User: The target is a bacterial antibiotic biosynthesis monooxygenase.

Target sequence: MTFWSMLTTKVDADAAASTIDVFVKRRCIEESAETIPGFRHGQLLQSTEDPGVLCVLCSWDDKASYQQWLDSPLRAAQFPDLQGINASDLVTGMFETVHDVAKP

Starting minibinder: SREERRLIAALKRLERAARRLARKHRSKKFRELAKWIRFYRREFERGELSIAGTRAVLEVLREFFEKLKEEQRRAE

A model of the two together, with the target as the first chain:
């Protein structure tokens, strides 16, 4: 049973490229992958309709694995290195896979 | 619990202080910090952060708050 986390925010469209660069260079997703055994996959997504809309989409073995990341001091330490990004309020989502189809 | 209430109160006080300084100095950095404090406080209120995790986050937020105050003071 796959658990999913989704974190969405919006920045000014002209700041999207620099925001992506800061996030990627800070290795925010890589750090969770390296430290949480139940991490599966993670992506930073950019909306094709509004380039200022960014989304971190990750999958985990279970909710407890995501909980380990939420509680990690390493996660807490990321925020100061992301300062200067003029982002809107973060919107979180959590999901479980209830139907799964893979192309053969 | 008493510890949960103390942590929520501490996060609320820090958020208010950051918002006040954001307005006083017209500071995007303090505004963003206030948004992050609120985000973590809500995670704790929803049961998503543990007490230990929230203590760790609070210390990081406090350290950064003091860093921003020092940067603001030097800019004045």
């Amino acid at each position: 049973m796959t658990f999913w986390s989704m974190l969405t925010t919006k920045v000014d469209a002209d700041a999207a490229a620099s925001t992506i660069d800061v996030f990627v260079k800070r290795r925010c997703i890589e750090e969770s992958a390296e430290t949480i055994p139940g991490f599966r996959h993670g992506q930073l997504l950019q909306s094709t309709e509004d380039p200022g809309v960014l989304c971190v989409l990750c999958s985990w073995d279970d909710k407890a694995s995501y909980q380990q990341w939420l509680d990690s001091p390493l996660r807490a330490a990321q925020f100061p290195d992301l300062q200067g990004i003029n982002a809107s309020d973060l919107v979180t989502g959590m999901f479980e896979t209830v139907h799964d189809v893979a192309k053969p | 619990s008493r510890e949960e209430r103390r942590l929520i109160a501490a996060l609320k006080r820090l958020e208010r202080a950051a918002r006040r300084l954001a307005r006083k100095h017209r500071s995007k950095k303090f505004r963003e910090l206030a948004k992050w404090i609120r985000f973590y406080r809500r995670e704790f209120e929803r049961g998503e952060l543990s007490i230990a995790g929230t203590r760790a986050v609070l210390e990081v937020l406090r350290e950064f708050f003091e860093k921003l105050k020092e940067e603001q003071r030097r800019a004045e």

Reply: Every structure and every verdict on binding here is computed, not measured.

User: The first mutant is F39Q. In the binder's second helix, Phe39 packs against the target's Leu7, Leu90 and Thr92. What happens?

Reply: Predicted affinity decreases sharply. Gln39 keeps only Leu90, while the binder's Trp36 loses Leu90 and its Glu48 loses the target's Met94. A polar amide probably covers this largely hydrophobic patch poorly.

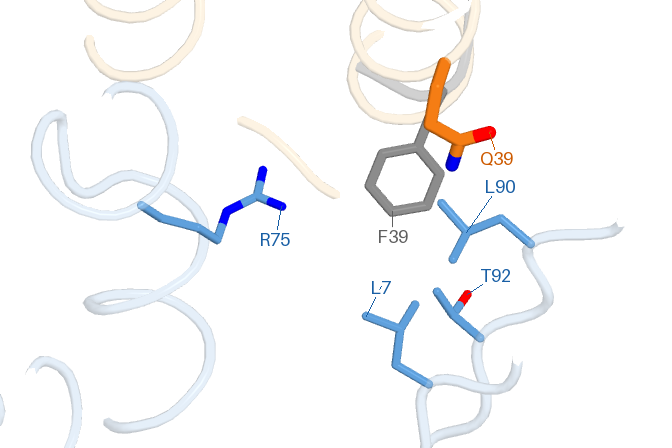
F39Q with target Leu7, Leu90 and Thr92, showing the old side chain in gray, the new in orange and the target's residues in blue. Dashes in these pictures mark polar contacts in a single prediction; the text counts only contacts that most of the models share.

User: What about F64Y, in the third helix? Phe64 rests on the target's Phe79, Pro80 and Gln83.

Reply: This is expected to help, and the mutant becomes the working design. Tyr64 keeps Phe79 and Pro80 but leaves Gln83. The binder's Trp36 gains target Ala87, and its Tyr40 gains target Arg75. The hydroxyl shows no hydrogen bond to the target, so the benefit may come from a shift in packing.

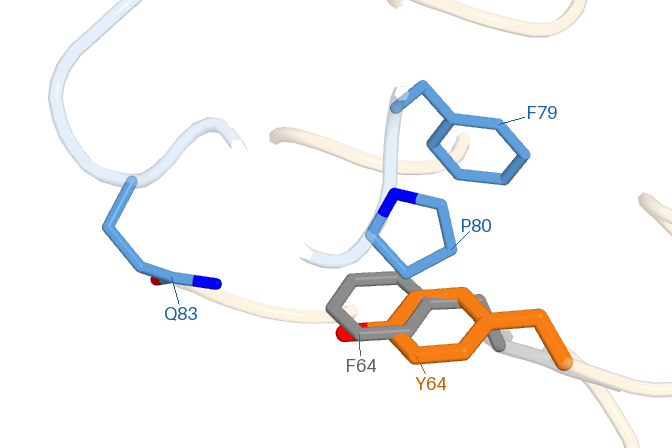
F64Y with target Phe79, Pro80 and Gln83.

User: Glu43, in the second helix, forms a salt bridge with the target's Arg75. How does E43Q fare?

Reply: It is computed to be unfavorable. Gln43 still hydrogen-bonds to Arg75, but the binder's Tyr40 loses that arginine, while its Trp36 picks up target Ile85. A neutral amide apparently cannot replace the attraction between opposite charges.

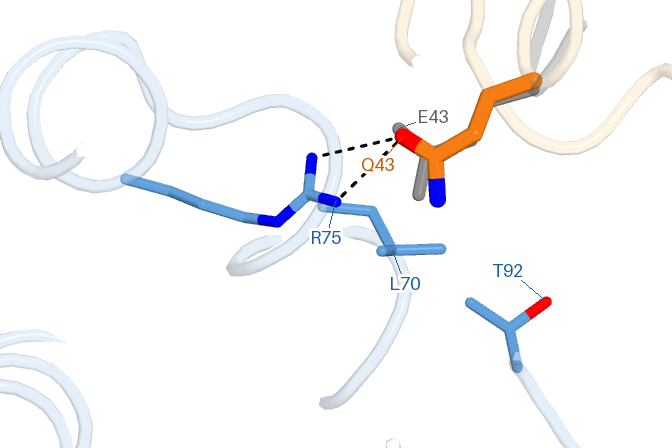
E43Q with target Leu70, Arg75 and Thr92.

User: Tyr40, on the same helix, lies against the target's Arg75. What does Y40F do?

Reply: Predicted affinity is about the same, so the working design keeps Tyr40. Phe40 packs on the target's Ala76 and Phe79 instead. The hydroxyl seems dispensable, with one contact surface traded for another.

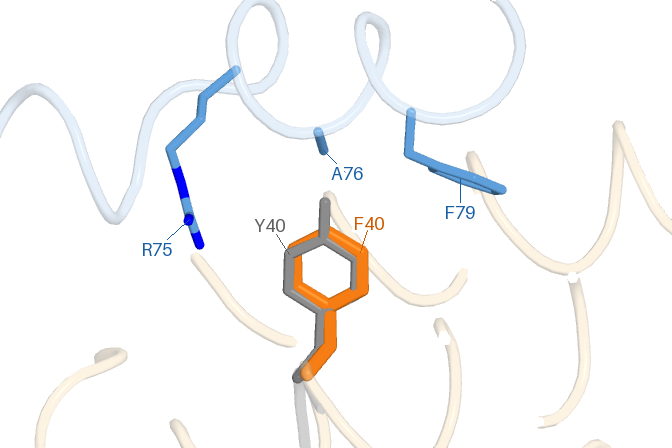
Y40F with target Arg75, Ala76 and Phe79.

User: And Y40F with E43Q, changing both the ring and the salt bridge that meet the target's Arg75?

Reply: That mutant is less likely to bind, by the model. Phe40 and the binder's Val60 pack on target Phe79, and Gln43 hydrogen-bonds to Arg75. Given the two single edits, the missing charge is the likely cause.

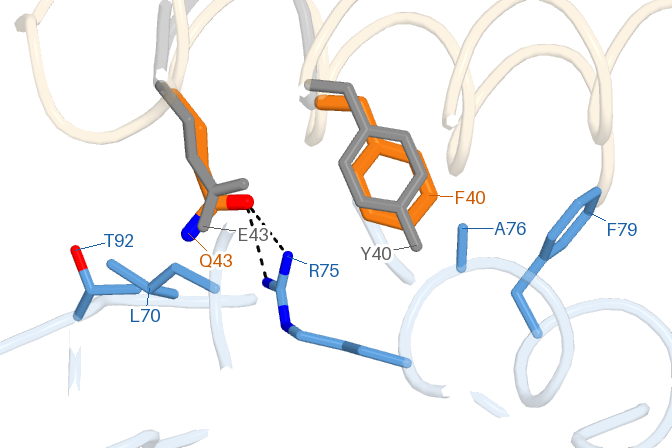
Y40F and E43Q with target Arg75, Ala76 and Phe79.

User: What if E43K puts lysine in place of the glutamate paired with target Arg75?

Reply: It is expected to hurt badly. The prediction cannot settle on a reliable arrangement of the complex, so no new contacts can be described. Repulsion between lysine and arginine is a plausible reason.

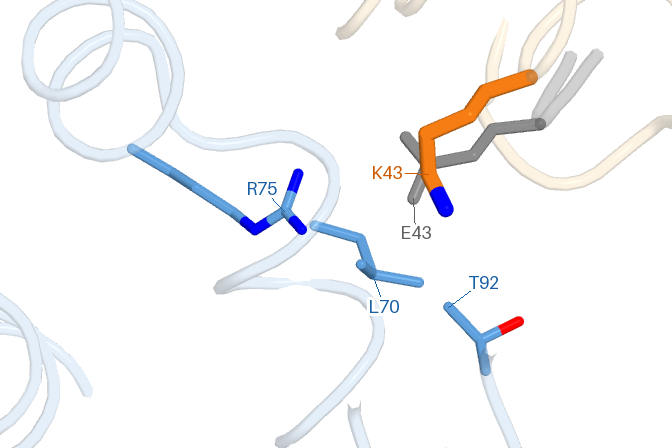
E43K with target Leu70, Arg75 and Thr92.

User: In the working design, Phe39 touches the target's Leu90 and Thr92. How about F39E?

Reply: The model makes binding far less likely. Glu39 finds no stable partner, the binder's Trp36 loses target Ala87 and Leu90, and its Glu48 loses target Met94. New hydrogen bonds from binder Lys29 and Glu32 to target Gln83 and Gly84 do not compensate. A carboxylate is probably too costly to bury here.

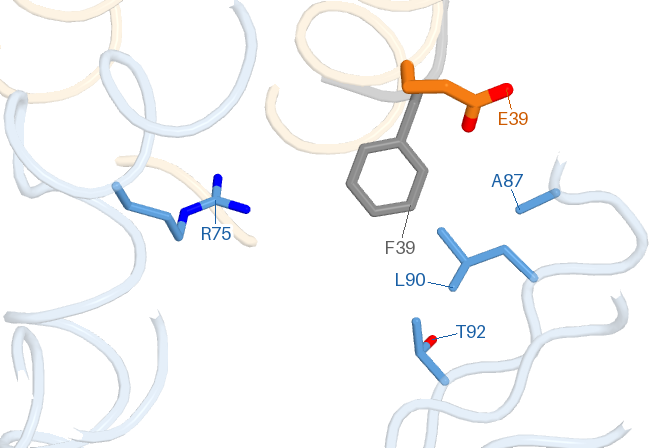
F39E with target Ala87, Leu90 and Thr92.

User: Next are E32D and Y40Q, both in the second helix. Glu32 grazes the target's Ile85, Asn86 and Ala87, and Tyr40 packs on its Arg75.

Reply: Predicted affinity decreases. Asp32 has no lasting contact, and Gln40 lies against target Ala76 and Phe79. The binder's Trp36 gains target Ile85, but its Leu33, Leu61 and Tyr64 all lose Phe79. Removing the ring may loosen the packing, though neither edit appears alone.

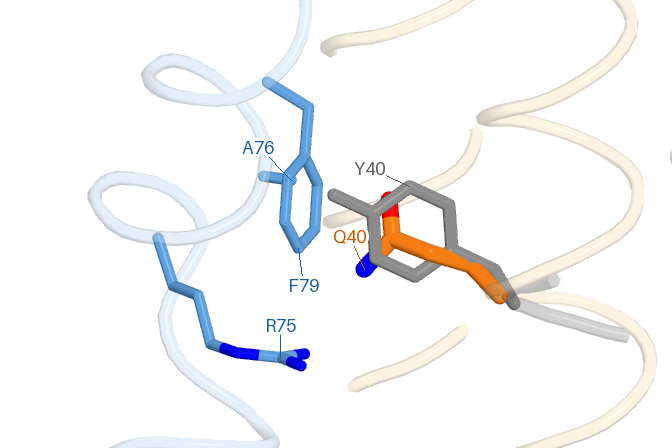
Y40Q with target Arg75, Ala76 and Phe79.

User: What about H25Y with E43Q? His25, in the first helix, has no regular contact with the target, and Glu43 pairs with target Arg75.

Reply: The combination is computed to be unfavorable. Tyr25 also stays out of the interface, and Gln43 again hydrogen-bonds to Arg75. The binder's Lys35 and Trp36 gain target Asn86 and Ile85, respectively. The result resembles E43Q alone, pointing again to the lost charge.

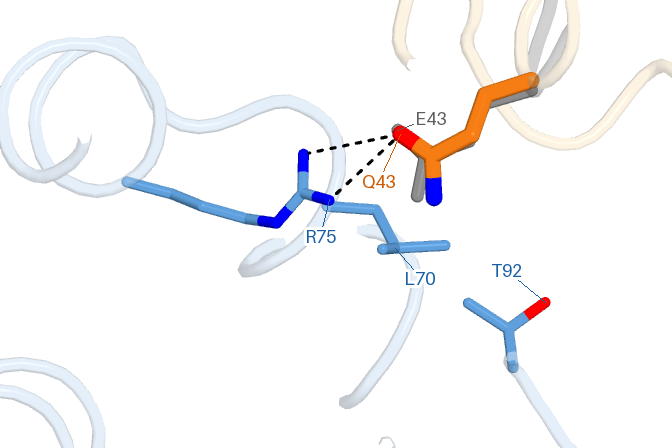
E43Q with target Leu70, Arg75 and Thr92.

User: How does F39N go, replacing the ring that sits on the target's Leu90 and Thr92?

Reply: There is a large drop in predicted affinity. Asn39 holds no consistent contact. The binder's Trp36 loses target Ala87 and Leu90, and its Leu61 loses target Phe79, although its Lys29 reaches target Gln83. As with glutamine and glutamate, a smaller polar group seems to leave this patch uncovered and unsettle its neighbors.

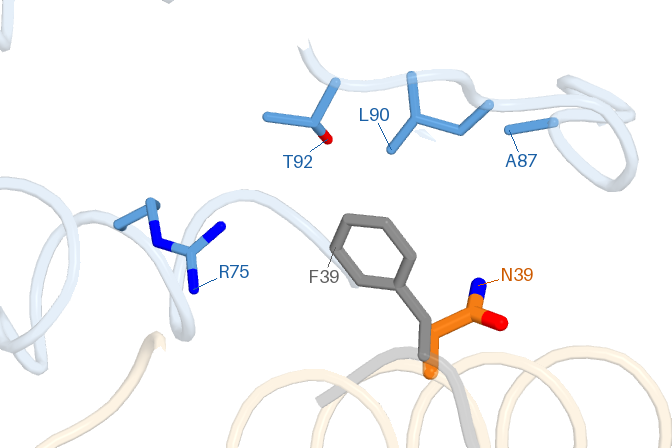
F39N with target Ala87, Leu90 and Thr92.

User: Now W36I with Y40F. Trp36, in the second helix, packs on the target's Phe79, Ala87 and Leu90, and Tyr40 on its Arg75.

Reply: Predicted affinity increases, and both edits enter the working design. Ile36 touches only Phe79, while Phe40 spans target Arg75, Ala76 and Phe79. The binder's Phe39 gains Phe79 as its Leu33, Leu61 and Tyr64 lose it. Y40F alone makes little difference, so the gain seems to need W36I, perhaps because a smaller side chain lets the two rings close around Phe79.

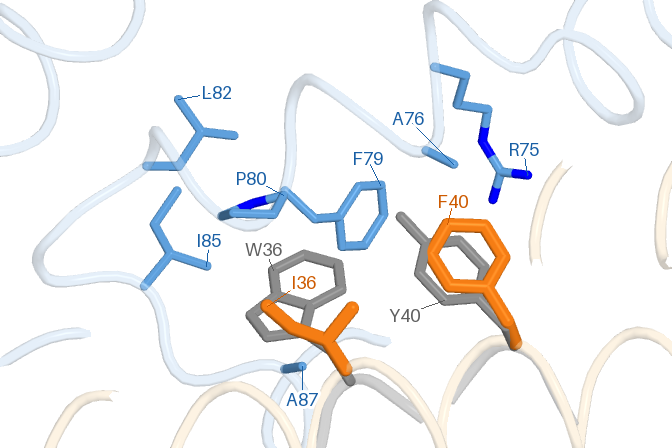
W36I and Y40F with target Arg75, Ala76, Phe79 and Ala87.

User: What does E43F do at the salt bridge to the target's Arg75?

Reply: By the model, this mutant is much less likely to bind, and no trustworthy binding geometry emerges. Aromatic rings can stack on arginine, but here the lost charge, possibly with the added bulk, appears to outweigh that.

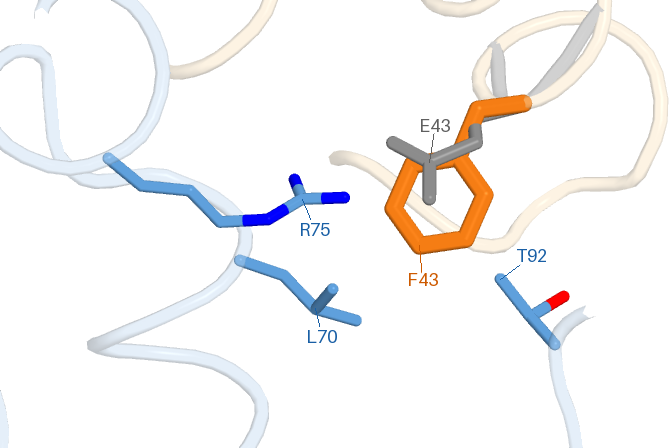
E43F overlaid on the working design's pose, with target Leu70, Arg75 and Thr92.

User: Consider E32V with F39Y. Glu32 brushes the target's Ile85, Asn86 and Ala87, and Phe39 now packs on its Phe79, Leu90 and Thr92.

Reply: The pair is computed to be roughly neutral and is not carried forward. Val32 just skims target Gln83. Tyr39 keeps Phe79 and Leu90 and trades Thr92 for target Ala87, so the retained ring probably does much the same job.

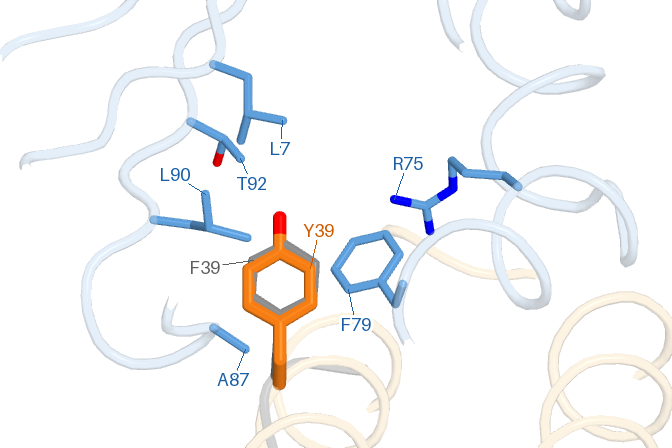
F39Y with target Phe79, Ala87, Leu90 and Thr92.

User: And F40M with R46S? Phe40 covers the target's Arg75, Ala76 and Phe79, while Arg46, late in the second helix, lightly touches target Thr92.

Reply: Together they are expected to hurt. Met40 keeps Ala76 and Phe79 but loses Arg75, and Ser46 makes no persistent contact. A flexible chain may fill the site less well than a ring, but the effects of the two edits cannot be separated.

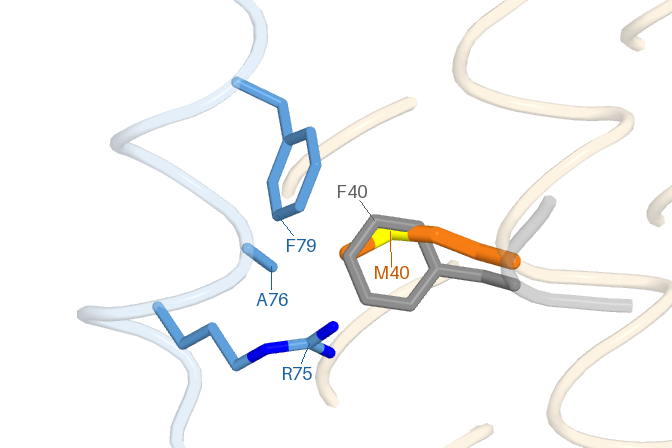
F40M with target Arg75, Ala76 and Phe79.

User: What happens with I36T and F39W? Both old residues pack on the target's Phe79, and Phe39 also on its Leu90 and Thr92.

Reply: Predicted affinity falls steeply. Thr36 still meets Phe79, and Trp39 touches target Phe79, Ala87 and Leu90, much as tyrosine does. The contacts do not explain the drop. Threonine's polarity, tryptophan's bulk or both could be responsible.

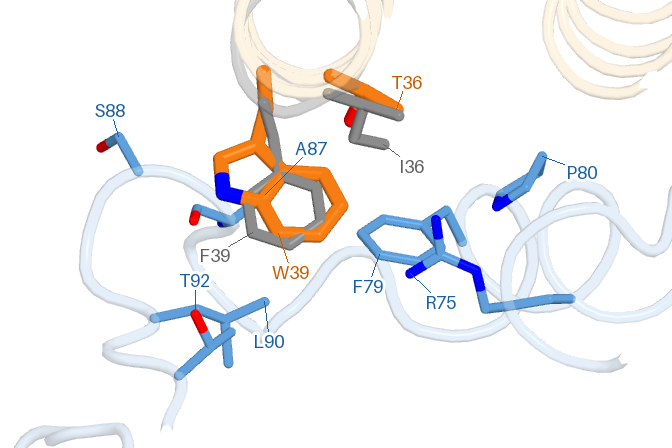
I36T and F39W with target Phe79, Ala87, Leu90 and Thr92.

User: How about F39Y alone, at the ring touching target Phe79, Leu90 and Thr92?

Reply: Predicted affinity is essentially unchanged, and Phe39 stays. Tyr39 holds Phe79 and Leu90 but loses Thr92, and the binder's Glu48 loses target Met94. A hydroxyl seems tolerable here as long as the ring remains.

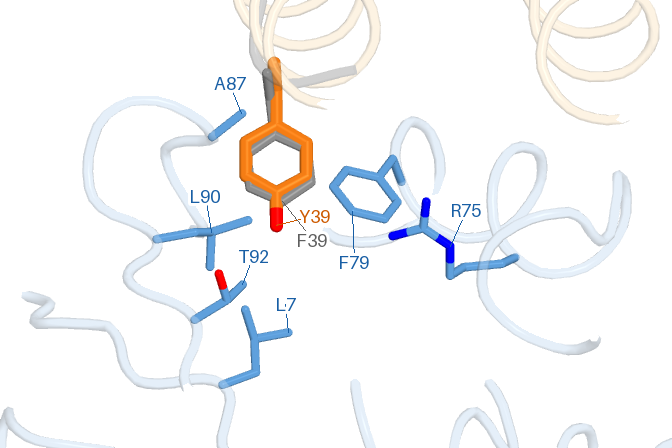
F39Y with target Phe79, Leu90 and Thr92.

User: Leu49, in the loop between the second and third helices, packs on the target's Leu70. What does L49F do?

Reply: It is computed to be strongly unfavorable. Phe49 still touches Leu70, so the contacts give no clear explanation. The larger, rigid ring may fit poorly in this loop.

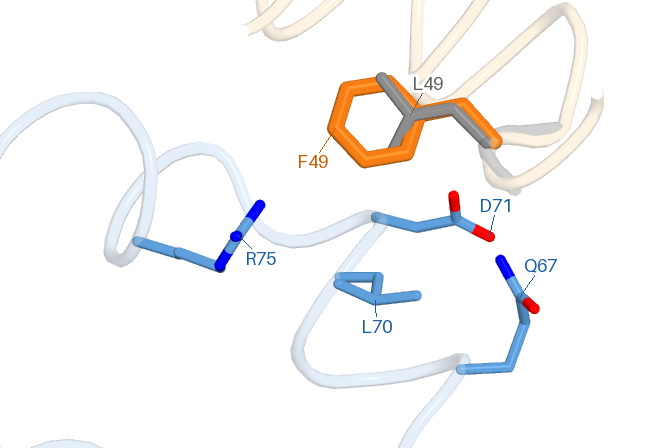
L49F with target Gln67, Leu70 and Asp71.

User: Which design is best overall, and what does this target want from a binder?

Reply: The best carries F64Y, W36I and Y40F and, by the model, is far more likely to bind than the starting design.

Final sequence: SREERRLIAALKRLERAARRLARKHRSKKFRELAKIIRFFRREFERGELSIAGTRAVLEVLREYFEKLKEEQRRAE

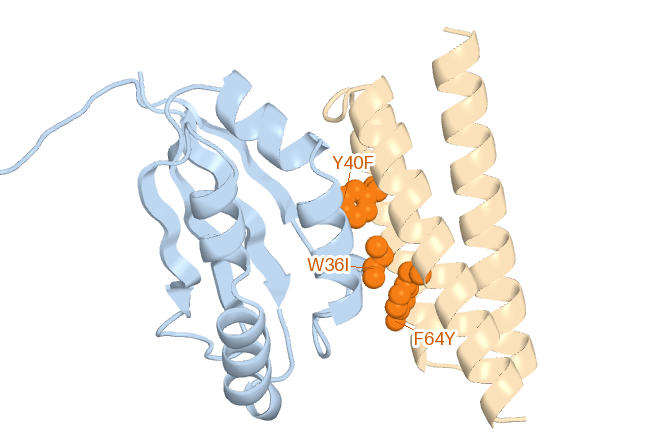
The whole final complex, with the target in pale blue, the binder in pale orange and the side chains that differ from the start as orange spheres.

The predictions favor a hydrophobic cluster around the target's Phe79, formed by the binder's Ile36, Phe39 and Phe40. Binder position 39, which also covers target Leu90 and Thr92, does best with phenylalanine or tyrosine. Either ring also suits position 40, and with phenylalanine there, isoleucine is preferred to tryptophan at 36.

Beside this cluster, the predictions favor the negative charge of binder Glu43 against target Arg75, binder Leu49 against target Leu70, and binder Tyr64 against target Pro80. The binder's Glu48 and Ser50 hydrogen-bond to target Gln67 and Asp71, and its Ala56, Val57 and Val60 pack along the target helix from Pro73 to Ala77, though no edit probes these positions directly.

The predictions argue against glutamine, asparagine or glutamate at binder position 39, loss or reversal of the charge at 43, and phenylalanine at 49. Nonaromatic residues at 40, threonine at 36 and tryptophan at 39 also look risky, but each appears only alongside another edit.